An arginine at the end of a target helix sits between the two chains of the starting antibody, touching the heavy chain's CDR-H3 while forming a salt bridge with the light chain's CDR-L3. It belongs to a helix-turn-helix transcriptional regulator from Bacteroidota. Every complex described here is modeled, so structures and outcomes alike are predictions rather than measurements.

Target: MNDKAYTKWEEMSDKSLLDTIGDFIQSHRLTQNKTQNQVAKDAGISRSTLSLLERGEKVRIDSLIQVLRVLHLLYIMDVFKIQQEISPIEYAKIKKKQRKQASHPKSKNNKKTDVEW

Starting Fv: VH: DVQLQESGPSLVKPSQTLSLTCSVTGDSISIGFISWIRKFPGNRLEYMGYVTLLGVTGYNPSLKSRISITRDTSKNQYYLDLNSVTTEDTATYYCANTLRGYWGQGTLVTVSA VL: DIVLTQSPATLSVTPGNSVSLSCRASQSVGTALHWYQQKSHESPRLLIKAASTLDSGIPSRFSGSGSGTDFTLSINSVETEDFGMYFCQQDDGDLYTFGGGTKLEIK

In silico complex, binder last:
Amino acid sequence: MNDKAYTKWEEMSDKSLLDTIGDFIQSHRLTQNKTQNQVAKDAGISRSTLSLLERGEKVRIDSLIQVLRVLHLLYIMDVFKIQQEISPIEYAKIKKKQRKQASHPKSKNNKKTDVEW
Amino acid sequence: DVQLQESGPSLVKPSQTLSLTCSVTGDSISIGFISWIRKFPGNRLEYMGYVTLLGVTGYNPSLKSRISITRDTSKNQYYLDLNSVTTEDTATYYCANTLRGYWGQGTLVTVSA
Amino acid sequence: DIVLTQSPATLSVTPGNSVSLSCRASQSVGTALHWYQQKSHESPRLLIKAASTLDSGIPSRFSGSGSGTDFTLSINSVETEDFGMYFCQQDDGDLYTFGGGTKLEIK
């Protein structure tokens, strides 16, 4: 983990962090040549909500999720996955099955939760 | 804290290119959307254009044949070029992040023979 | 282009009184209407964003209202530091535009 990068985020105010998120959303929207009206309509939120989001104002988190979906940015949800560790007992059971029949992937606990596009 | 400051010539001759620099200091990584705005004599404000974090530009259609907005991310500087100026381009020029309310102090540029 | 028409052009007021400034858009901008103050020899200062949201550090005597085409900036109990120019600005479309301004001056 990069200590310098981690320390930088922790030094920022909540407003600055919200501004960062807003800048990210706006930049991707403009890169995709979409208006606020188009994105808001497709996201099922008001245009004023999208405007406030891009300006670093407080919005509901589900509004952020819908905008990320419309802009095809849900890949950032990968950072929210909690990695499950296989207990020693479960690991032994998996290896025992693999010796008897090696036909399946080693783990399904890390299955994708994203919606297919 | 973020500070924006415009720099460049205060006098430009007609038909030349007006070139201005906006220097951003402070927490600059969070201020990637930079706009250029000018204020004419008589207090009319005109939005000239922008450049985003990803390098996408948008220009006022009335200026689109003459304007170029660029950036140098290594220097945290943003540039305005306005070609073929006339006396009607005399104005105070601002760089700004209008979404977050950060503005430079402005620089007066006079276009005169 | 979305034309923003501000009225009145000049508004004279005695400190302590309240005022309202009008901004009309030539077509609906939803709530994508923002208000700026500009005093002599200063840069514009953002007051209100998204029609009604007060920017950080702006006194609560300022408020904004409206949506669509009709917007109002209100100043309750005007103070001497409030005199200057007020501009509305829209960012609904790809081209941002400003209104012509209202000059707030001492009566």
């Amino acid at each position: 983990m990069n200590d310098k990068a981690y320390t930088k985020w922790e030094e920022m105010s909540d407003k600055s962090l919200l501004d960062t998120i807003g800048d990210f959303i706006q930049s991707h929207r403009l890169t995709q040549n979409k208006t606020q009206n188009q994105v808001a309509k497709d996201a099922g939120i008001s245009r004023s909500t999208l405007s406030l989001l891009e300006r670093g104002e407080k919005v509901r988190i589900d509004s952020l999720i819908q905008v990320l979906r419309v802009l095809h940015l849900l890949y950032i949800m990968d950072v929210f996955k909690i990695q499950q560790e296989i207990s020693p007992i479960e690991y032994a059971k998996i290896k025992k099955k693999q010796r008897k029949q090696a036909s399946h992937p080693k783990s399904k606990n890390n299955k994708k939760t994203d919606v297919e596009w | 804290d973020v500070q924006l400051q415009e720099s460049g010539p205060s006098l430009v001759k007609p038909s030349q290119t007006l070139s201005l620099t906006c220097s951003v200091t402070g927490d600059s990584i969070s201020i990637g959307f930079i706009s250029w705005i000018r204020k004419f004599p008589g207090n009319r404000l005109e939005y000239m254009g922008y450049v985003t974090l990803l390098g996408v530009t948008g220009y006022n259609p009335s200026l689109k044949s003459r304007i170029s907005i660029t950036r140098d991310t290594s220097k945290n500087q943003y540039y305005l070029d306005l070609n073929s100026v006339t006396t009607e381009d005399t104005a105070t020029y601002y760089c700004a992040n209008t979404l977050r309310g950060y503005w430079g102090q402005g620089t007066l540029v006079t276009v005169s023979a | 282009d979305i034309v923003l028409t501000q009225s009145p052009a000049t508004l004279s007021v005695t400190p302590g009184n309240s005022v309202s400034l009008s901004c009309r858009a030539s077509q609906s901008v939803g709530t994508a209407l923002h208000w700026y103050q500009q005093k002599s020899h200063e840069s514009p200062r953002l007051l209100i964003k998204a029609a009604s949201t007060l920017d950080s550090g702006i006194p609560s005597r300022f408020s904004g209202s409206g949506s669509g085409t009709d917007f109002t900036l209100s100043i309750n109990s005007v103070e001497t530091e409030d005199f200057g120019m007020y501009f509305c600005q829209q960012d609904d479309g790809d081209l941002y535009t400003f209104g012509g301004g209202t000059k707030l001056e001492i009566k």

Binder residues carry HC or LC for the heavy or light chain, and unprefixed residues are the target's. Numbering is sequential along each chain. The arginine is R55. The heavy chain also covers a helix running from acidic D19 and D23 to L30 and T31, while the light chain reaches R47 and E57.

## Trial 1: Three loops at once

HC I31->H + HC R100->K + LC T31->D leaves predicted affinity about the same. HC H31 hydrogen-bonds to D23, which the isoleucine only grazes. HC K100 keeps the arginine's salt bridge to D23 but not to D19, and LC D31 trades packing on S48 for a salt bridge to R47. Gains and losses may cancel, and the parent sequence stays.

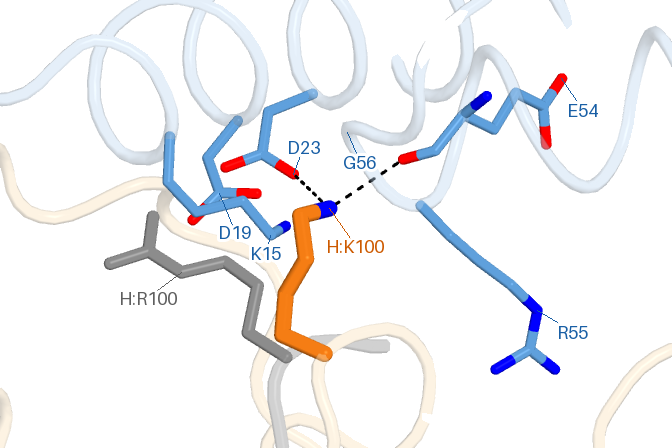
HC R100->K near D19, D23, E54 and R55, with the old side chain gray, the new one orange and target residues blue. Throughout, dashed lines are the polar contacts of just the one model drawn; the text follows the consensus of the predictions, so the two can differ.

## Trial 2: Tryptophan in CDR-H3

HC L99->W comes out behind in the prediction. The leucine lies against Q26, E54 and R55, with its backbone hydrogen-bonded to R55. The tryptophan variant cannot be placed reliably, so crowding by the indole is only a guess.

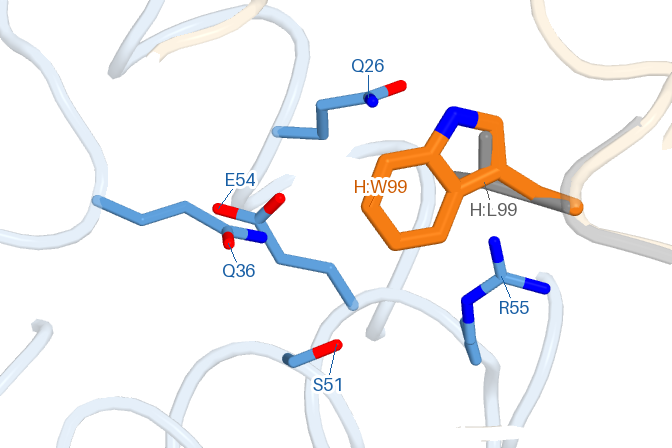
HC L99->W, laid onto the parent's pose, near Q26, E54 and R55.

## Trial 3: Lysine in CDR-H3

HC L99->K is expected to enhance affinity and joins the parent sequence. Lysine preserves the packing on Q26 and R55 and the backbone bond to R55. It adds a salt bridge to D23 and hydrogen bonds to Q26 and the E54 backbone. Its methylenes apparently stand in for leucine while its amine satisfies the polar surroundings.

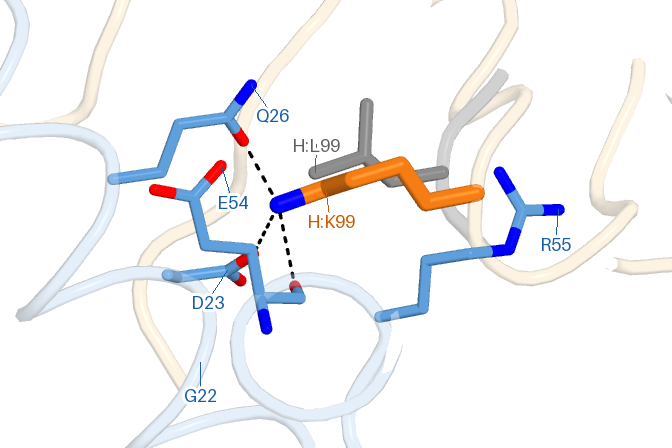
HC L99->K among D23, Q26, E54 and R55.

## Trial 4: A hydroxyl in CDR-H2

With HC Y50->F, the prediction hardly moves, and tyrosine stays. Either ring rests on L30, suggesting that the hydroxyl adds little.

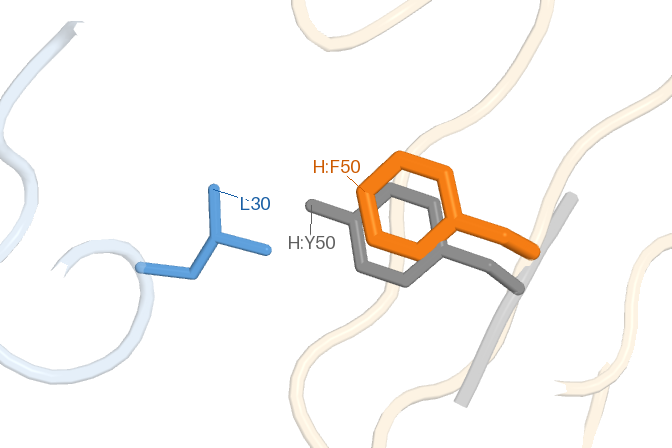
HC Y50->F beside L30.

## Trial 5: Aspartate in CDR-H3

HC K99->D is expected to reduce affinity sharply. No dependable pose emerges, but a short carboxylate replacing the lysine that pairs with D23 would plausibly be repelled by both D23 and E54.

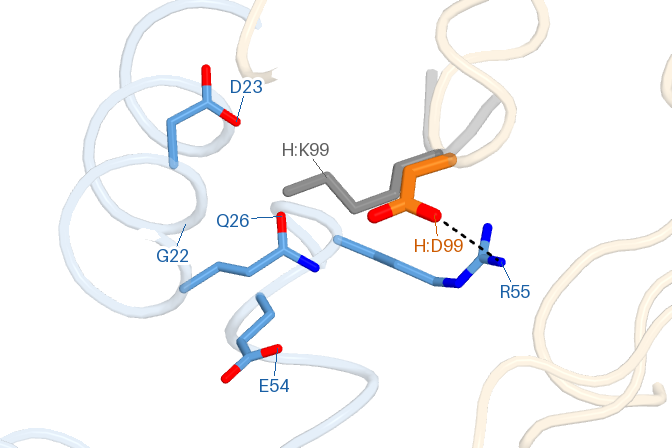
HC K99->D with D23, Q26, E54 and R55.

## Trial 6: Valine in CDR-H1

HC I29->V comes out level in the prediction and is not kept. Isoleucine leans on K8 and valine on W9, apparently an even exchange.

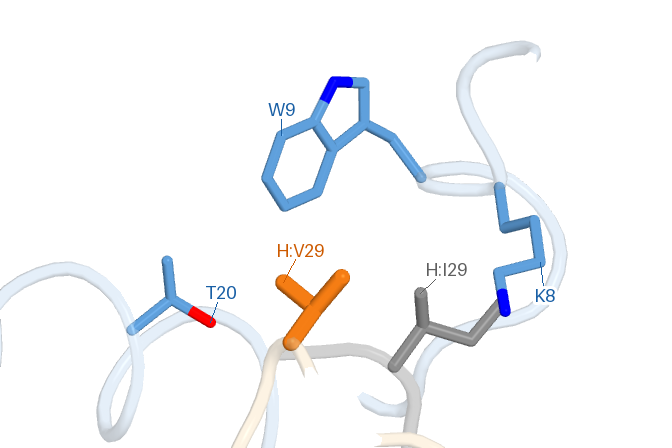
HC I29->V near K8, W9 and T20.

## Trial 7: Isoleucine at HC 33

Expected affinity is essentially unchanged by HC F33->I. Isoleucine packs against Q26 as the ring does, so aromaticity seems unnecessary in this pose. The parent sequence retains phenylalanine.

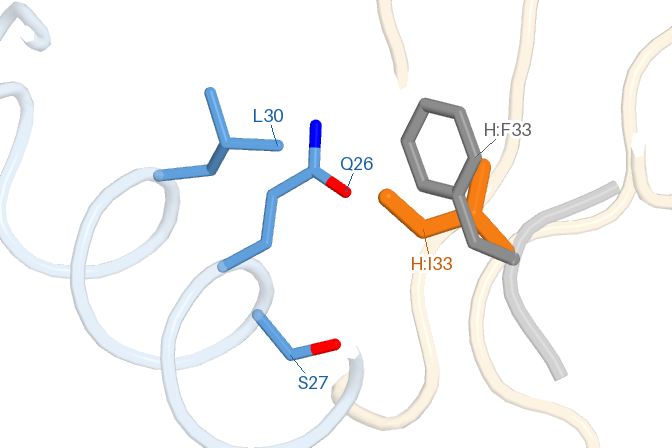
HC F33->I near Q26, S27 and L30, with the parent laid onto the new pose.

## Trial 8: Asparagine at HC 33

HC F33->N falls behind in the prediction. Its pose is uncertain, though a small polar amide may fail to cover Q26 as phenylalanine and isoleucine do.

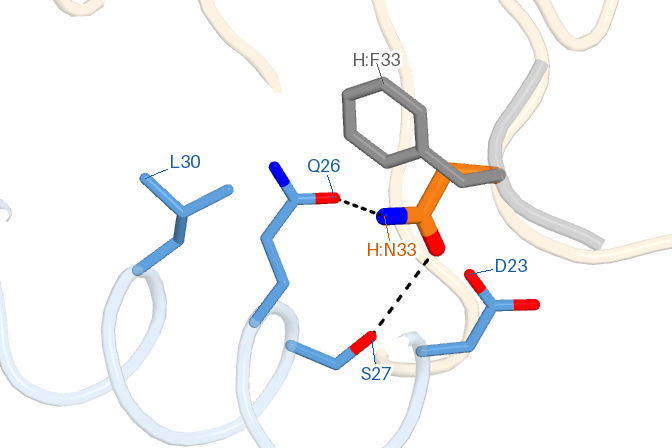
HC F33->N with D23, Q26, S27 and L30.

## Trial 9: Glycine in CDR-H1

HC S30->G makes no appreciable difference to the prediction and is set aside. Serine only brushes M12 and T20, and glycine has no lasting contact, so there is probably little to lose.

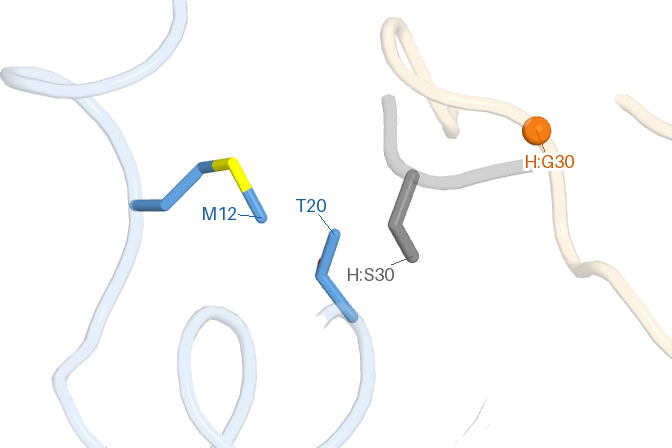
HC S30->G near M12 and T20.

## Trial 10: Serine in CDR-H2

HC L53->S is expected to enhance affinity greatly and enters the parent sequence. Leucine presses against D23, whereas serine just skims S27, and the binder shifts. HC F33 now reaches D23, and LC A32 and LC D91 settle against R55, although HC R100 loses its salt bridge to D19. The benefit may come from moving a greasy group away from a carboxylate and letting the Fv reseat.

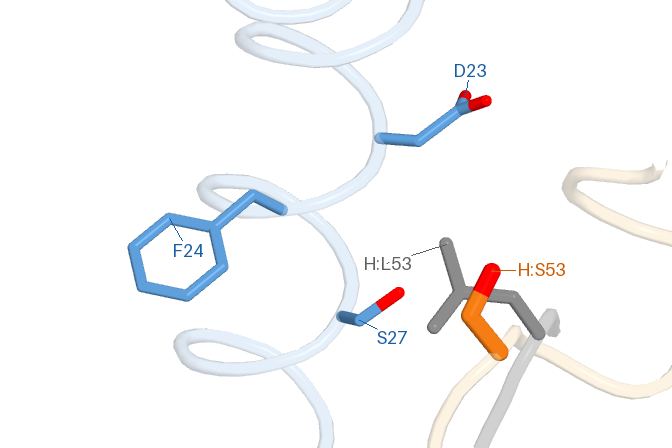
HC L53->S beside D23, F24 and S27.

## Trial 11: Polar side chains on both chains

HC V56->T + LC T31->D + LC Y96->Q comes out behind in the prediction. HC T56 gives up valine's contact with L30 but hydrogen-bonds to target T31. LC D31 rests on S48, where threonine had only grazed L52 and R55, and LC Q96 loses the tyrosine's hydrogen bond to Q26. The pose also shifts, and no single mutation can be blamed.

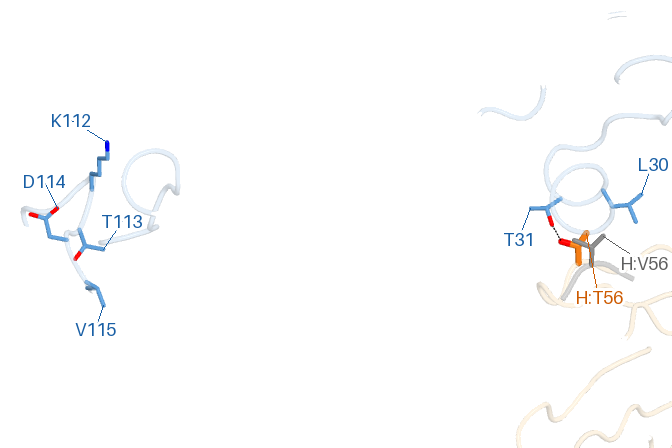
HC V56->T near target L30 and T31.

## Trial 12: Leucine at HC 33

A large reduction in affinity is predicted for HC F33->L. The ring lies against D23 and Q26 in this parent, and leucine scarcely reaches either. The binder moves, and LC A32 and LC D91 lose their packing on R55, suggesting that the ring supports this particular pose.

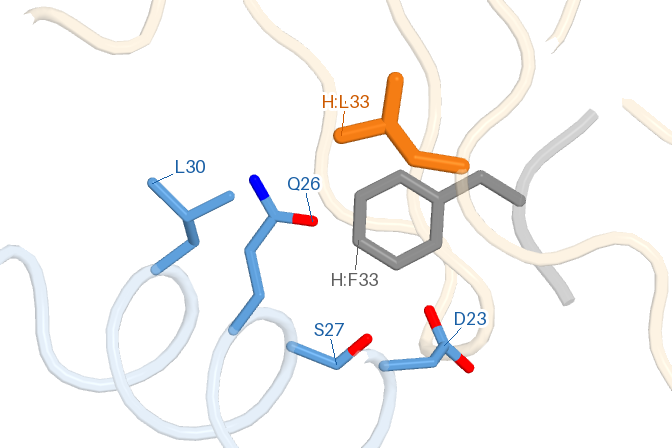
HC F33->L among D23, Q26, S27 and L30.

## Trial 13: Tyrosine in CDR-L3

LC D92->Y is expected to reduce affinity. Aspartate forms salt bridges with R47 and R55 and a hydrogen bond to S51. In a shifted pose, tyrosine hydrogen-bonds to N37 and holds R47 through packing and a backbone bond, which probably does not repay two lost charge pairs.

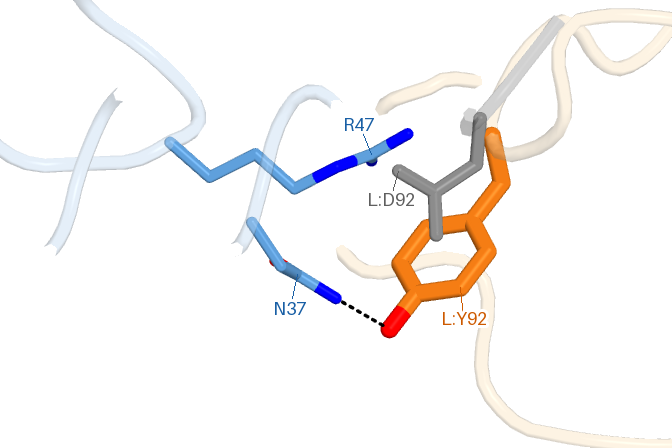
LC D92->Y near N37 and R47, with the parent laid onto the new pose.

## Trial 14: CDR-H2 with two light-chain loops

HC V56->T + LC G30->E + LC D92->Y comes out ahead in the prediction, and all three mutations pass into the parent sequence. HC T56 again adds a hydrogen bond to target T31, and LC Y92 exchanges the aspartate's salt bridges for contacts with N37 and R47. Where glycine made no stable contact, LC E30 lies along R47 and pairs with its charge.

The pose shifts, bringing HC F33 and HC T52 onto L30, while HC K99 loses its hydrogen bonds to Q26 and the E54 backbone. The glutamate may restore the acidic partner that R47 loses to the tyrosine mutation, but no variant isolates its effect.

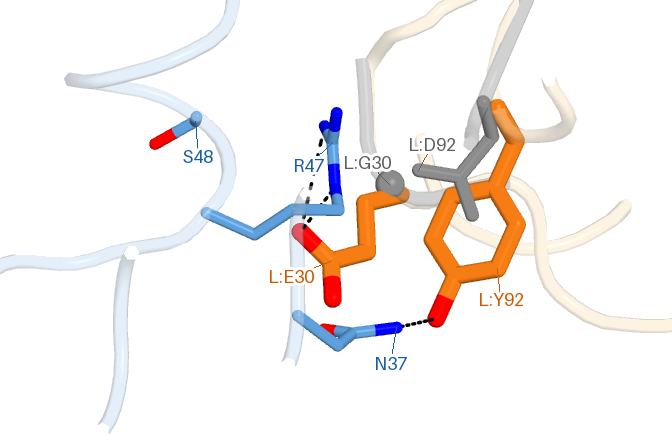
LC G30->E + LC D92->Y around N37, R47 and S48, with the parent laid onto the new pose.

## Trial 15: HC 33 in the new parent

HC F33->L leaves expected affinity about where it is and is not adopted. Leucine only brushes Q26 and L30, which the ring covers. These contacts do not explain the contrast with trial 12, though the new pose may depend less on the ring.

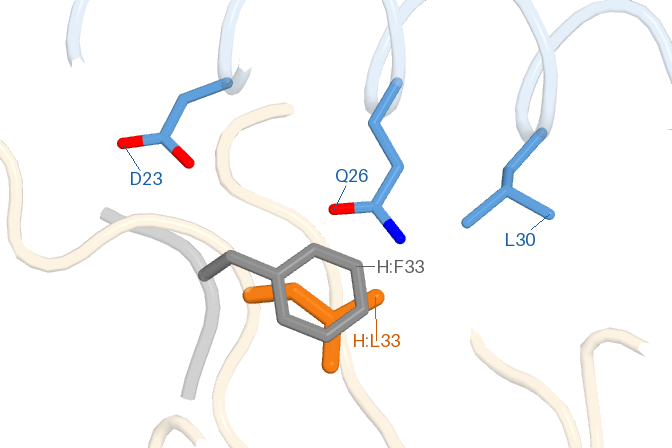
HC F33->L beside D23, Q26 and L30.

## Trial 16: CDR-H1 and CDR-L1

HC I31->V + HC F33->L + LC T31->D draws level in the prediction, so the parent sequence stands. Neither residue at HC 31 engages the target steadily, and HC L33 keeps Q26 but releases L30. LC D31 turns glancing contacts into a salt bridge with R47 and a hydrogen bond to S48, perhaps adding little because R47 already has LC E30.

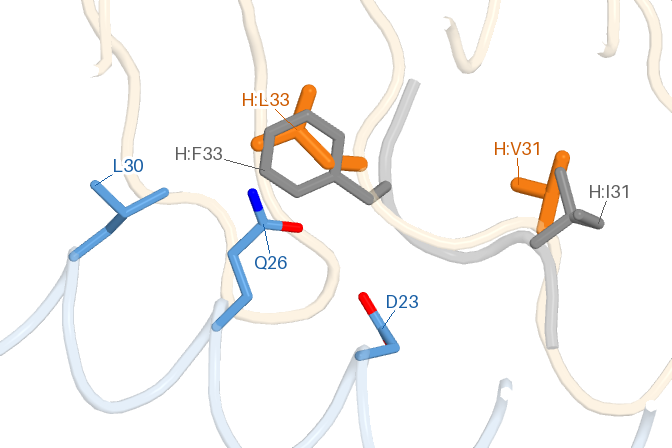
HC I31->V + HC F33->L near D23, Q26 and L30.

## What this target wants

The best design comes from trial 14 and is far ahead of the start in the prediction, with a confidently modeled interface. It carries HC L53->S + HC V56->T + HC L99->K + LC G30->E + LC D92->Y.

Final Fv: VH: DVQLQESGPSLVKPSQTLSLTCSVTGDSISIGFISWIRKFPGNRLEYMGYVTSLGTTGYNPSLKSRISITRDTSKNQYYLDLNSVTTEDTATYYCANTKRGYWGQGTLVTVSA VL: DIVLTQSPATLSVTPGNSVSLSCRASQSVETALHWYQQKSHESPRLLIKAASTLDSGIPSRFSGSGSGTDFTLSINSVETEDFGMYFCQQDYGDLYTFGGGTKLEIK

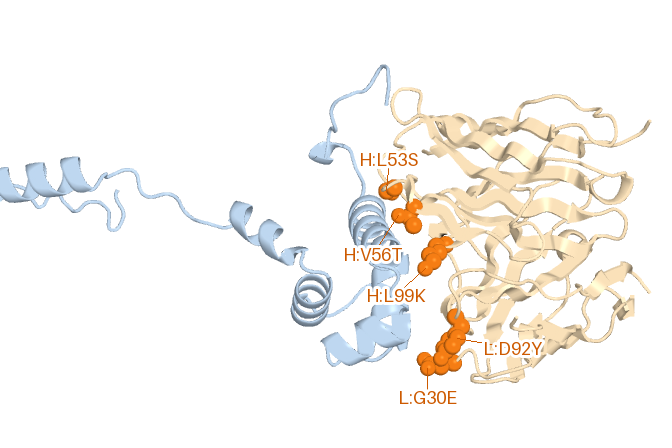
The whole final complex, with the target pale blue, the binder pale orange and side chains that differ from the start as orange spheres.

The predictions favor a basic CDR-H3, with HC K99 pairing with E54 and HC R100 with D19. The target's arginines take light-chain acids: LC D91 for R55, helped by LC H34, LC E30 for R47 and LC D94 for R29. Tyrosine at LC 92 is favored only in combination with LC E30 and HC T56.

Along the target helix, the models prefer a small polar serine at HC 53. HC F33, HC Y50 and HC L54 supply packing from Q26 to T31, and HC T56 adds a hydrogen bond. Phenylalanine is the safest choice at HC 33, since tolerance for an aliphatic replacement varies with the parent. The predictions argue against tryptophan or aspartate at HC 99, asparagine at HC 33, leucine at HC 53, and removing the acid at LC 92 on its own.